# Designing a minibinder against Giardia CCDC81 HU domain-containing protein

An arginine stands on a loop of the target, a CCDC81 HU domain-containing protein from Giardia, offering a positive charge and hydrogen bonds beside a stretch of hydrophobic surface. A 67-residue minibinder was modelled against this site. All structures and binding effects described here were inferred by computation, and none was observed experimentally.

Target sequence (possibly one domain of the protein): MPFTTKSIVHETMMAPGVENRQHAFGVFMDTFNAMRNYFLEHYEKGIGMFIPSVGAFFFDNIHDARTDRPARIPRFVFLAHFLSRSGLQCPKDQNADTLDLNMGSLFETKGPMHRINWTTVAGKAGLTPADCKEAWDLLLKTLQSNILSGVDGSVDFGIGTFTVNNFRGGMKLKKWVQADLCNNGTLGVVKTNQAMTTLGTFRVTEQCPRGTTIIRK

Starting binder: SRTIEVTFDLDDVDEKEALEYAEFLLFLAKNYGKSNFENYSGASADVTQDPDDPDSYSIKIRIEEDD

The two are predicted to dock like this:
Amino acid sequence: MPFTTKSIVHETMMAPGVENRQHAFGVFMDTFNAMRNYFLEHYEKGIGMFIPSVGAFFFDNIHDARTDRPARIPRFVFLAHFLSRSGLQCPKDQNADTLDLNMGSLFETKGPMHRINWTTVAGKAGLTPADCKEAWDLLLKTLQSNILSGVDGSVDFGIGTFTVNNFRGGMKLKKWVQADLCNNGTLGVVKTNQAMTTLGTFRVTEQCPRGTTIIRK
Amino acid sequence: SRTIEVTFDLDDVDEKEALEYAEFLLFLAKNYGKSNFENYSGASADVTQDPDDPDSYSIKIRIEEDD
């Protein structure tokens, strides 16, 4: 039977060492929903985020050859540990050698990249931060185990649908359109070559001398 | 030859999260090097725990280009 969000939650609550937890279905389902909604809230704002034990989504600034204009494109990258533990084949669009698009500068992301605020997620779930972290880890172990066993399925991460068929698939991100570029007026139209310069040209010479520390949080 | 070195300081993280974040930063570094260095030779990430705060980590990213 194909895995779903609900089947992953049910399997997780029945795992050894977990099955006697009071309200276990609610704990895992509320955790998943809180995380999903938290990711979606950031995605809709065009803010990248690290998803613990899975990967990250971020917004890359590129030159769109069809329109000859700058654009922001959402991207998703899986952690190597997730791929190894699950047996999911590395998506071809994740490999840098198969991307024709210029990635954002390591030093300058075109939007903040956030780490999970576990206090905020736990508040959404009605749990403590520690319980949320543990629940998330257990849910992902169940997901990885299903994929490793050759079970196909899909899970809604809010930002997109994670789908697996015969160890192939990935995160199919929701269509994202920068609302201020799509609205009529100055912000609804991609207007300048400024983002093209940022996307297509990086100045790597002596701008980051050896031993220089750049602190980003 | 060129080397770019960037340090990222993390607080309120455990070792697992720090290592996972470093892996993601390394993926970005490799993509940056391949896209921006004509003779890109590799990237690396070094993760160091603050000896005075076990929930603080420093991730040093290095991107290299051969001559």

That arginine, Arg115, began in a salt bridge with Asp11 on the binder's first strand. The binder's helix ran from Lys16, paired with target Asp137, to Lys34, paired with target Asp97. Each candidate was built on the best design so far and compared with it, and its changes were kept only if it improved on that design.

## The binder's first strand and helix

The first candidate, p.Phe8Met + p.Leu25Arg + p.Ile61Leu, was predicted to be deleterious. Phe8, on the first strand, had rested against target Leu106, which the helix residue Leu25 only grazed. Ile61, on the third strand, had no consistent contact. The candidate could not be placed reliably on the target. Losing a ring or bringing a charge near Leu106 may have hurt, but the changes could not be separated.

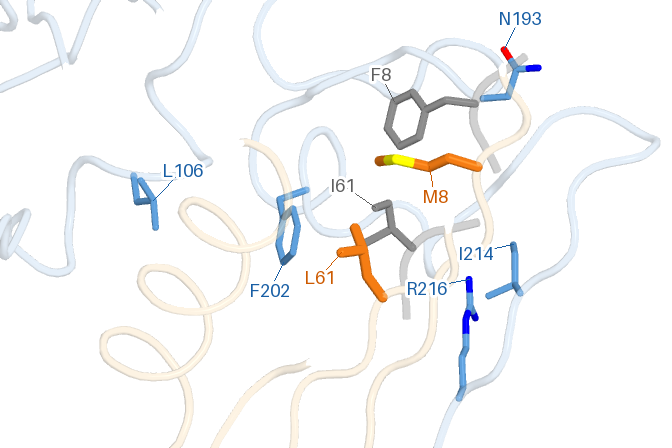
Close-up of p.Phe8Met and p.Ile61Leu with target Leu106, Phe202 and Ile214, showing old side chains in gray, new ones in orange and target residues in blue. These views use one predicted model apiece and draw its polar contacts as dashes; only those that persist from model to model count as bonds in the text.

On its own, the helix change p.Glu20Leu was predicted to be strongly deleterious. Glu20 had lain against target Phe50 and Leu79 while hydrogen bonding to both the side chain and backbone of target Ser53. With leucine, no dependable binding arrangement emerged. Leucine can cover hydrophobic surface, but its side chain forms no hydrogen bonds, so the glutamate's polar tip probably mattered.

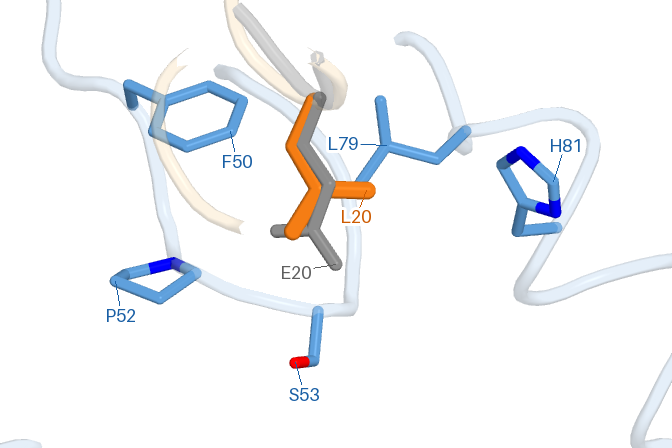
The p.Glu20Leu variant laid onto the earlier pose, with target Phe50, Ser53, Leu79 and His81.

The combination p.Thr7Val + p.Asp11Pro + p.Ser35His was predicted to be strongly beneficial. Strand position 7 had no consistent contact before or after. Pro11 gave up the salt bridge to target Arg115 but kept a backbone hydrogen bond to it. On the helix, where Ser35 had made no lasting contact, the longer histidine hydrogen bonded to target Asp100 and leaned on Asn102.

The binder also shifted: its Phe27 traded target Gln94 for Ala96, and its Leu28 reached target Met103. A new anchor at His35 is a plausible explanation, though no change was tested alone. All three were carried forward.

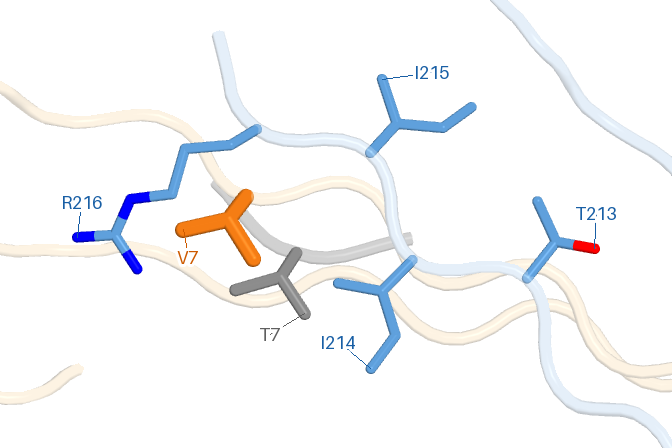
Close-up of p.Thr7Val with target Thr213, Ile214, Ile215 and Arg216.

## The target's Leu101 loop and neighboring hydrophobic patch

Next, p.Asn31Leu was predicted to be deleterious. The helix residue Asn31 had sat against target Leu101 and hydrogen bonded to its backbone. Leucine touched target Asp100 and Met103 instead, without that bond. Exposed loop backbone is polar, which may explain why a small amide suited it better than a hydrocarbon of similar size.

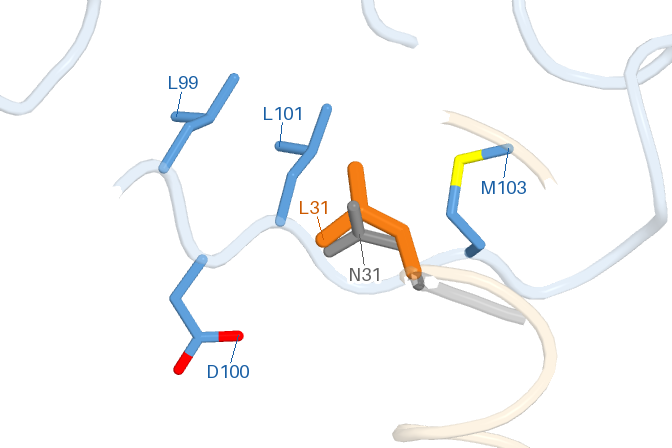
Close-up of p.Asn31Leu with target Leu99, Asp100, Leu101 and Met103.

A candidate carrying p.Asp14Met + p.Phe27His + p.Ile61Val was predicted to be strongly deleterious, and its position on the target was left uncertain. Asp14, in a binder loop, had formed a salt bridge with target Lys133, while Ile61 had no regular partner. Phe27, on the helix, had nestled among target Val77, Ala96, Leu99 and Leu101. A polar histidine seems a poor match for those nonpolar neighbors, although the other changes may have contributed.

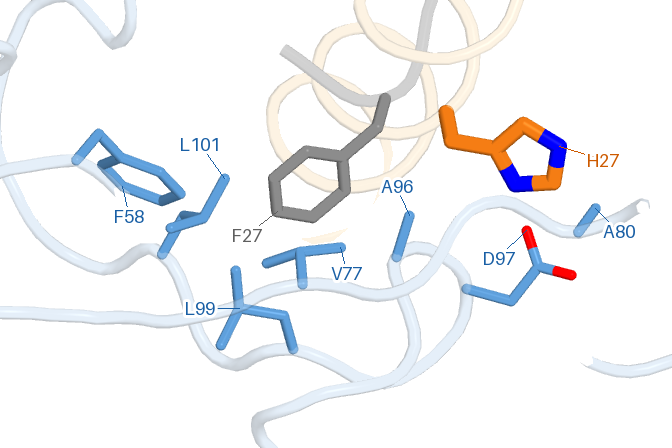
Close-up of p.Phe27His with target Val77, Ala96, Leu99 and Leu101.

For p.Phe8Met + p.Tyr21Leu + p.Phe24Arg, the effect was predicted to be strongly deleterious. Phe8 had been touching target Phe107, and the helix residue Tyr21 had met target Phe50 and Leu199. Phe24, in the middle of the helix, had covered a patch formed by target Phe50, Ala56, Phe58, Val77 and Met113. No reliable complex was obtained. Burying arginine's charge in that patch would be costly, but two other aromatic rings disappeared at the same time.

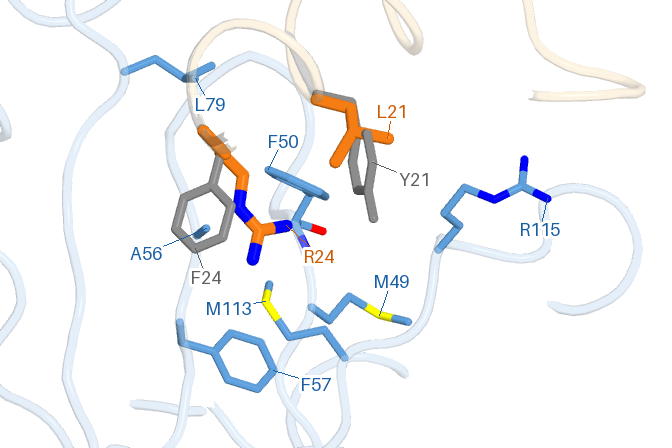
The variant containing p.Phe24Arg and p.Tyr21Leu laid onto the earlier pose, with target Phe50, Ala56, Met113 and Arg115.

The set p.Arg2Lys + p.Val7Leu + p.Phe24Asn was also predicted to be strongly deleterious, again without a trustworthy placement. On the first strand, Arg2 had formed a salt bridge with target Glu206, and Val7 had no stable contact. Both replacements were conservative. Suspicion therefore fell on Asn24, a small polar residue facing the hydrophobic patch, though its effect was not isolated.

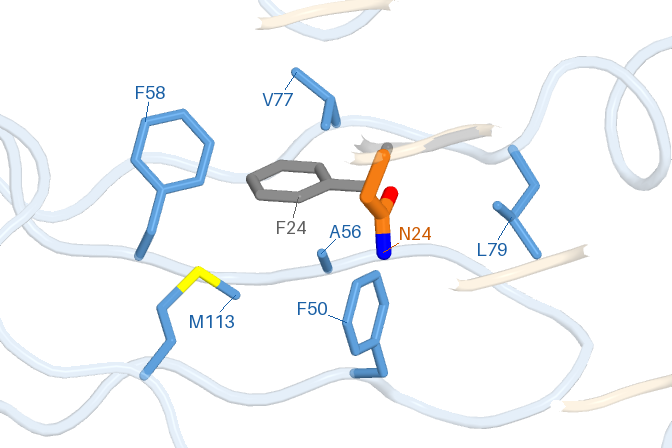
The variant containing p.Phe24Asn laid onto the earlier pose, with target Phe50, Ala56, Phe58, Val77 and Met113.

## Around target Phe50 and Phe107

The single change p.Tyr21Asn was predicted to be neutral. The tyrosine had rested on target Phe50 and Leu199, whereas asparagine only brushed these and Arg115. Binder Glu17 also lost its salt bridge to target Lys133. Neither the ring nor that bridge appeared essential in this design. With nothing gained, Tyr21 stayed.

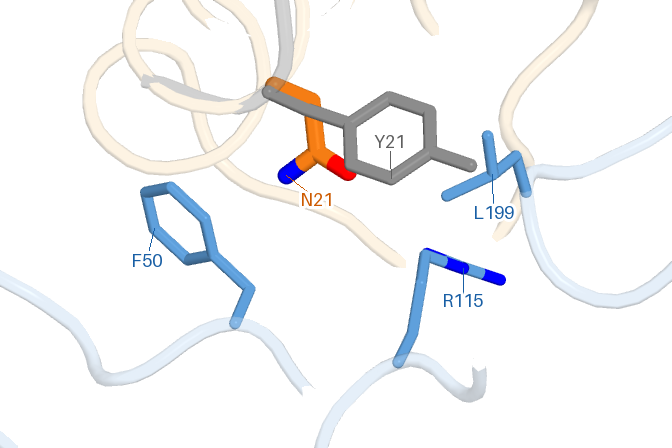
Close-up of p.Tyr21Asn with target Phe50, Arg115 and Leu199.

Together, p.Val6Ala + p.Asn36His + p.Arg62Lys were predicted to be deleterious. Val6, on the first strand, had pressed against target Phe107, but the shorter alanine merely skimmed target Arg203. On the helix, His36 preserved the asparagine's hydrogen bond to the backbone of target Met103 and added contact with Gly104. Position 62, on the third strand, had no consistent partner either way, and binder Arg2 gained target Cys208. The lost hydrophobic contact with Phe107 was the most evident cost, though not a proven cause.

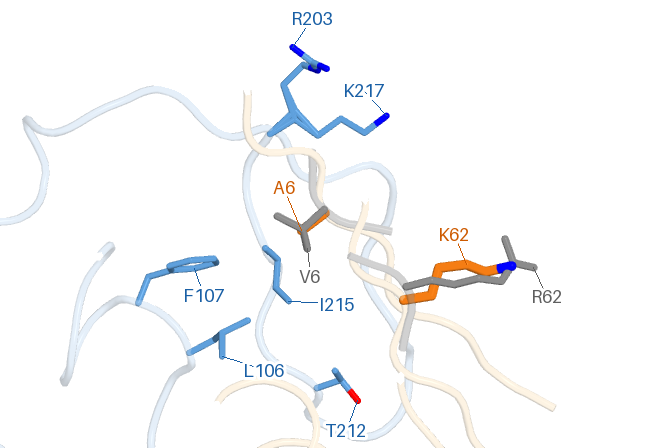
Close-up of p.Val6Ala and p.Arg62Lys with target Phe107, Arg203, Ile215 and Lys217.

Back on the helix, p.Phe24Ile was predicted to be beneficial. Isoleucine kept the ring's contacts with target Ala56, Val77 and Met113, gave up Phe50 and Phe58, and added Leu79. Binder Leu10 and Asp12 now engaged target Arg115, the latter through a backbone hydrogen bond, and binder Glu17 settled against target Phe50. Binder Asp14 and Glu17 lost their salt bridges to target Lys133, and binder Glu23 no longer leaned on target Ala80.

A more compact side chain that was still hydrophobic may have let the neighboring parts of the binder seat better. Ile24 joined the best design so far.

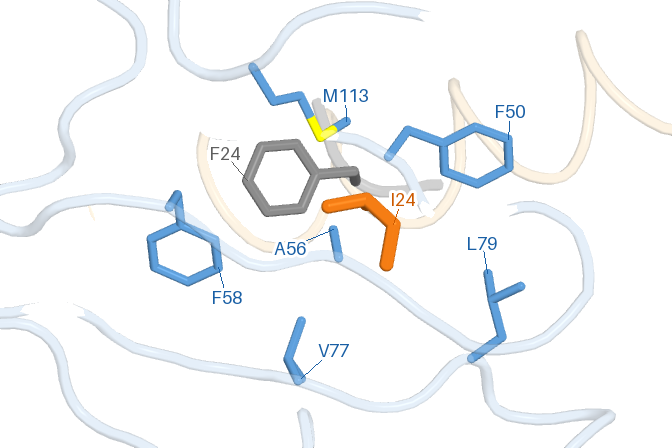
Close-up of p.Phe24Ile with target Phe50, Ala56, Phe58, Val77, Leu79 and Met113.

## The Leu101 loop and the binder's strand edge

The change p.Asn31Arg was predicted to be deleterious. Arginine hydrogen bonded to the backbone of target Leu99, replacing the asparagine's bond and close contact with Leu101. Binder Val13 also lost touch with target Arg115. Hydrogen bonding to this loop was apparently not enough, and the short reach of asparagine may have mattered too.

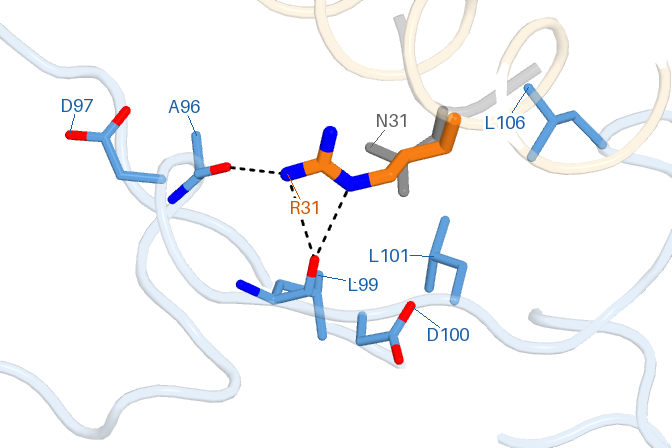
Close-up of p.Asn31Arg with target Asp97, Leu99, Asp100 and Leu101.

Near the start of the first strand, p.Thr3Ile was predicted to be deleterious. Threonine had only grazed target Cys208, while Ile3 formed a backbone-to-backbone hydrogen bond with target Gln207. Binder Glu23 and Leu28 regained target Ala80 and Met103, respectively. However, binder Glu17 left target Phe50 and Arg115 for Lys133, and Ile24 lost target Val77. Those distant losses may have outweighed the gains, but the contacts did not reveal why they occurred.

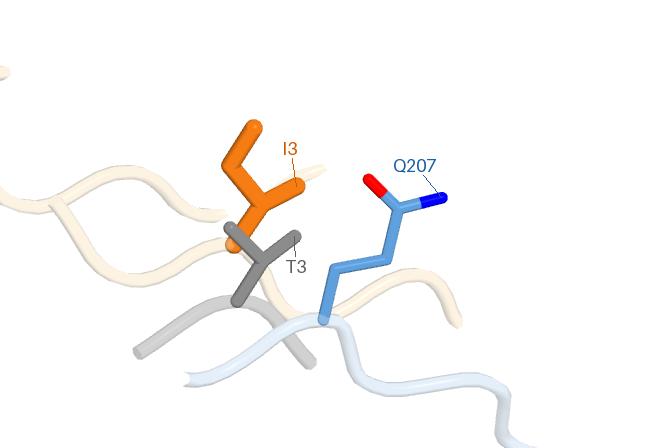
Close-up of p.Thr3Ile with target Gln207.

Further along that strand, p.Asp9His was predicted to be neutral. Neither residue held a lasting contact with the target, which may be why removing the charge mattered little even though the binder shifted. Asp9 was retained.

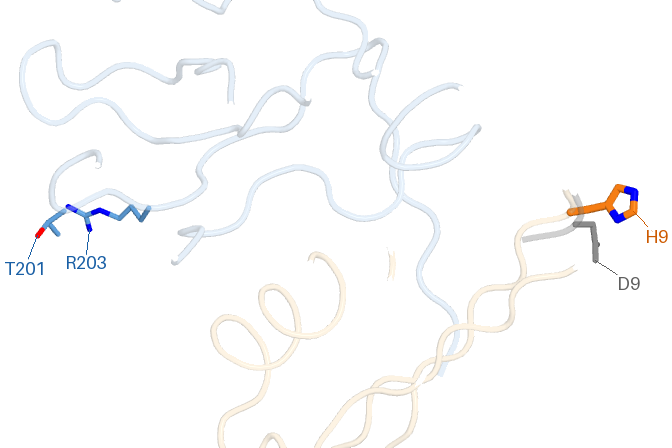
Close-up of p.Asp9His with target Thr201 and Arg203.

## Along the helix face

The candidate p.Ile24Thr was predicted to be strongly deleterious. Isoleucine had touched target Ala56, Val77, Leu79 and Met113, but threonine reached only Phe50. The binder moved, its Asp12 and Glu17 released target Arg115, Glu17 also left Phe50, and the salt bridges to target Lys133 returned.

Threonine is branched like isoleucine, but is smaller and carries a hydroxyl. This single change supported the inference that position 24 needed nonpolar bulk, in keeping with the arginine and asparagine candidates.

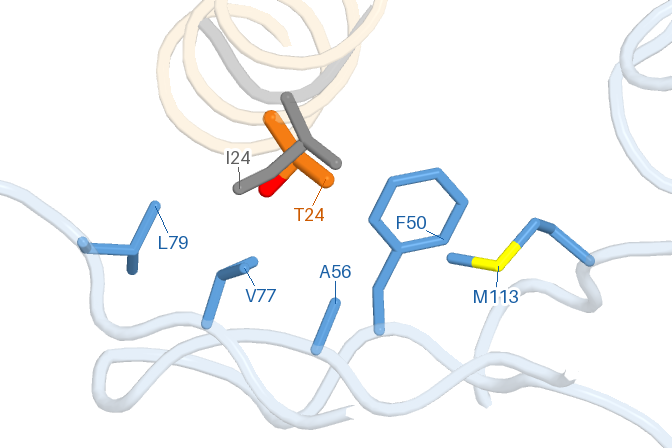
Close-up of p.Ile24Thr with target Phe50, Ala56, Val77, Leu79 and Met113.

In combination, p.Glu5Asp + p.Tyr21Leu + p.Tyr32Glu were predicted to be deleterious. On the strand, Glu5 had only skimmed target Val204, while Asp5 made a backbone-to-backbone hydrogen bond with target Thr205. Leu21 kept target Phe50 and Arg115 but lost the contact and hydrogen bond that tyrosine had by then formed with Met113. Glu32, like the tyrosine before it, touched target Phe107, and it added hydrogen bonds to Ser105 and the Leu106 backbone.

The binder shifted, separating its Leu10 from target Arg115 and its Glu17 from target Phe50 and Trp118. The new polar bonds seemingly did not compensate, though no single change could be blamed.

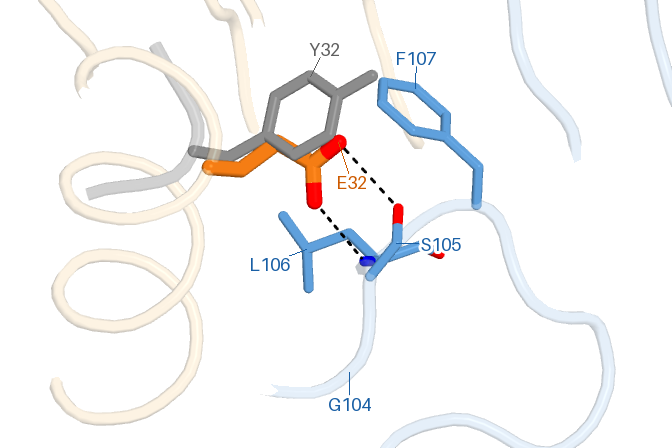
Close-up of p.Tyr32Glu with target Gly104, Ser105, Leu106 and Phe107.

The outcome of p.Phe8Tyr + p.Phe27Leu + p.Ala29Lys was predicted to be deleterious. Position 8 moved from target Leu106 to Phe202. Leu27 kept target Val77, Ala96 and Leu99 but missed Leu101. Ala29 had lightly touched target Leu106 and Phe107, whereas lysine found no regular partner. As the binder shifted, its Val6, Val13 and Glu17 lost target Phe107, Arg115 and Phe50, respectively, while Asp14 regained target Lys133. Thinner hydrophobic coverage is a possible explanation for the combined result.

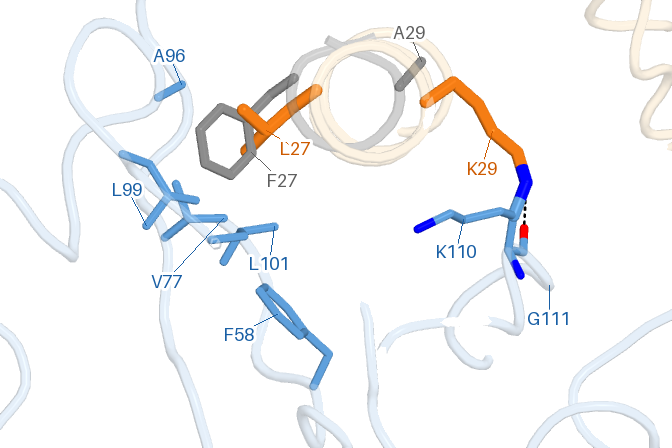
Close-up of p.Phe27Leu and p.Ala29Lys with target Val77, Ala96, Leu99, Leu101 and Lys110.

The change p.Asn31Tyr was predicted to be strongly deleterious. Where asparagine had engaged only target Leu101, tyrosine hydrogen bonded to the backbone of Leu99, Asp100 and Leu101 and lay against these and Met103. Binder Val6 and Leu28 gained contacts too, while Ile24 exchanged target Val77 for Gly55. The richer contacts did not explain the outcome. The large ring may have disturbed the seating of the helix, as the longer arginine might also have done.

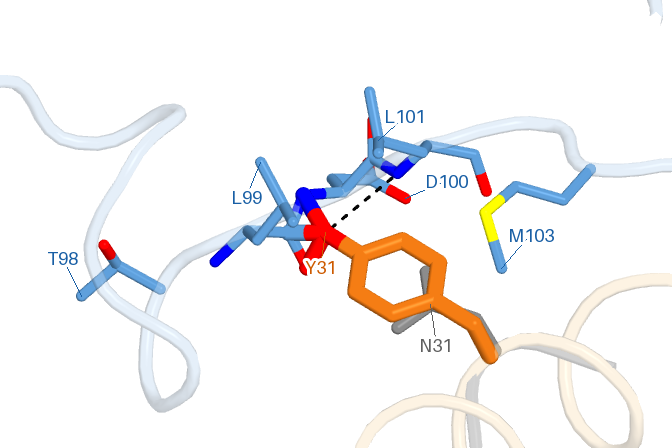
Close-up of p.Asn31Tyr with target Leu99, Asp100, Leu101 and Met103.

## What the target wants from a binder

The best design overall carried p.Thr7Val + p.Asp11Pro + p.Phe24Ile + p.Ser35His. It was predicted to be a large improvement on the start, with a confidently modelled interface.

Final binder: SRTIEVVFDLPDVDEKEALEYAEILLFLAKNYGKHNFENYSGASADVTQDPDDPDSYSIKIRIEEDD

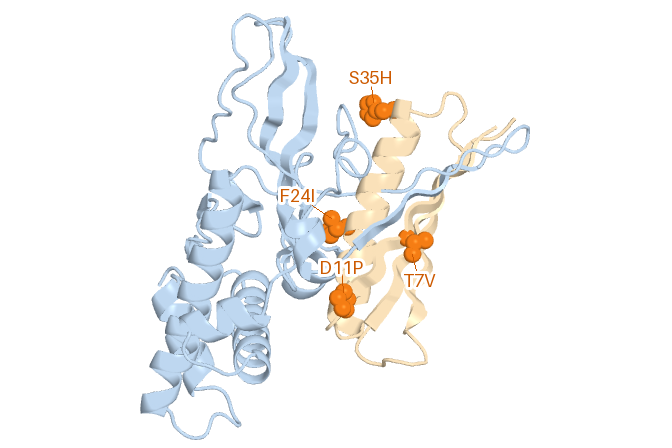
The whole final complex, with the target in pale blue, the binder in pale orange and side chains that differ from the start as orange spheres.

The predictions favored a helix with a hydrophobic center and polar anchors on either side. At binder position 24, isoleucine suited target Ala56, Val77, Leu79 and Met113 better than phenylalanine did. Glu20 supplied hydrogen bonds to target Ser53 and His81, and the small amide of Asn31 fitted the backbone of target Leu101. These preferences rested on single changes.

Evidence from combined changes was less certain. It favored His35 beside target Asp100, Phe27 against target Val77 and the Leu101 loop, and hydrophobic Val6 and Phe8 against target Phe107 and Leu106. In the final model, binder residues 10 to 13 and Glu17 gathered around target Arg115. Positions 9 and 21 each tolerated the one change tested alone there.

The predictions argued against polar or charged residues at position 24, a purely hydrophobic residue at 20, and leucine or larger side chains at 31. Extra hydrogen bonds, or salt bridges to target Lys133, brought no predicted advantage in candidates whose contacts with the hydrophobic patch or Arg115 had loosened.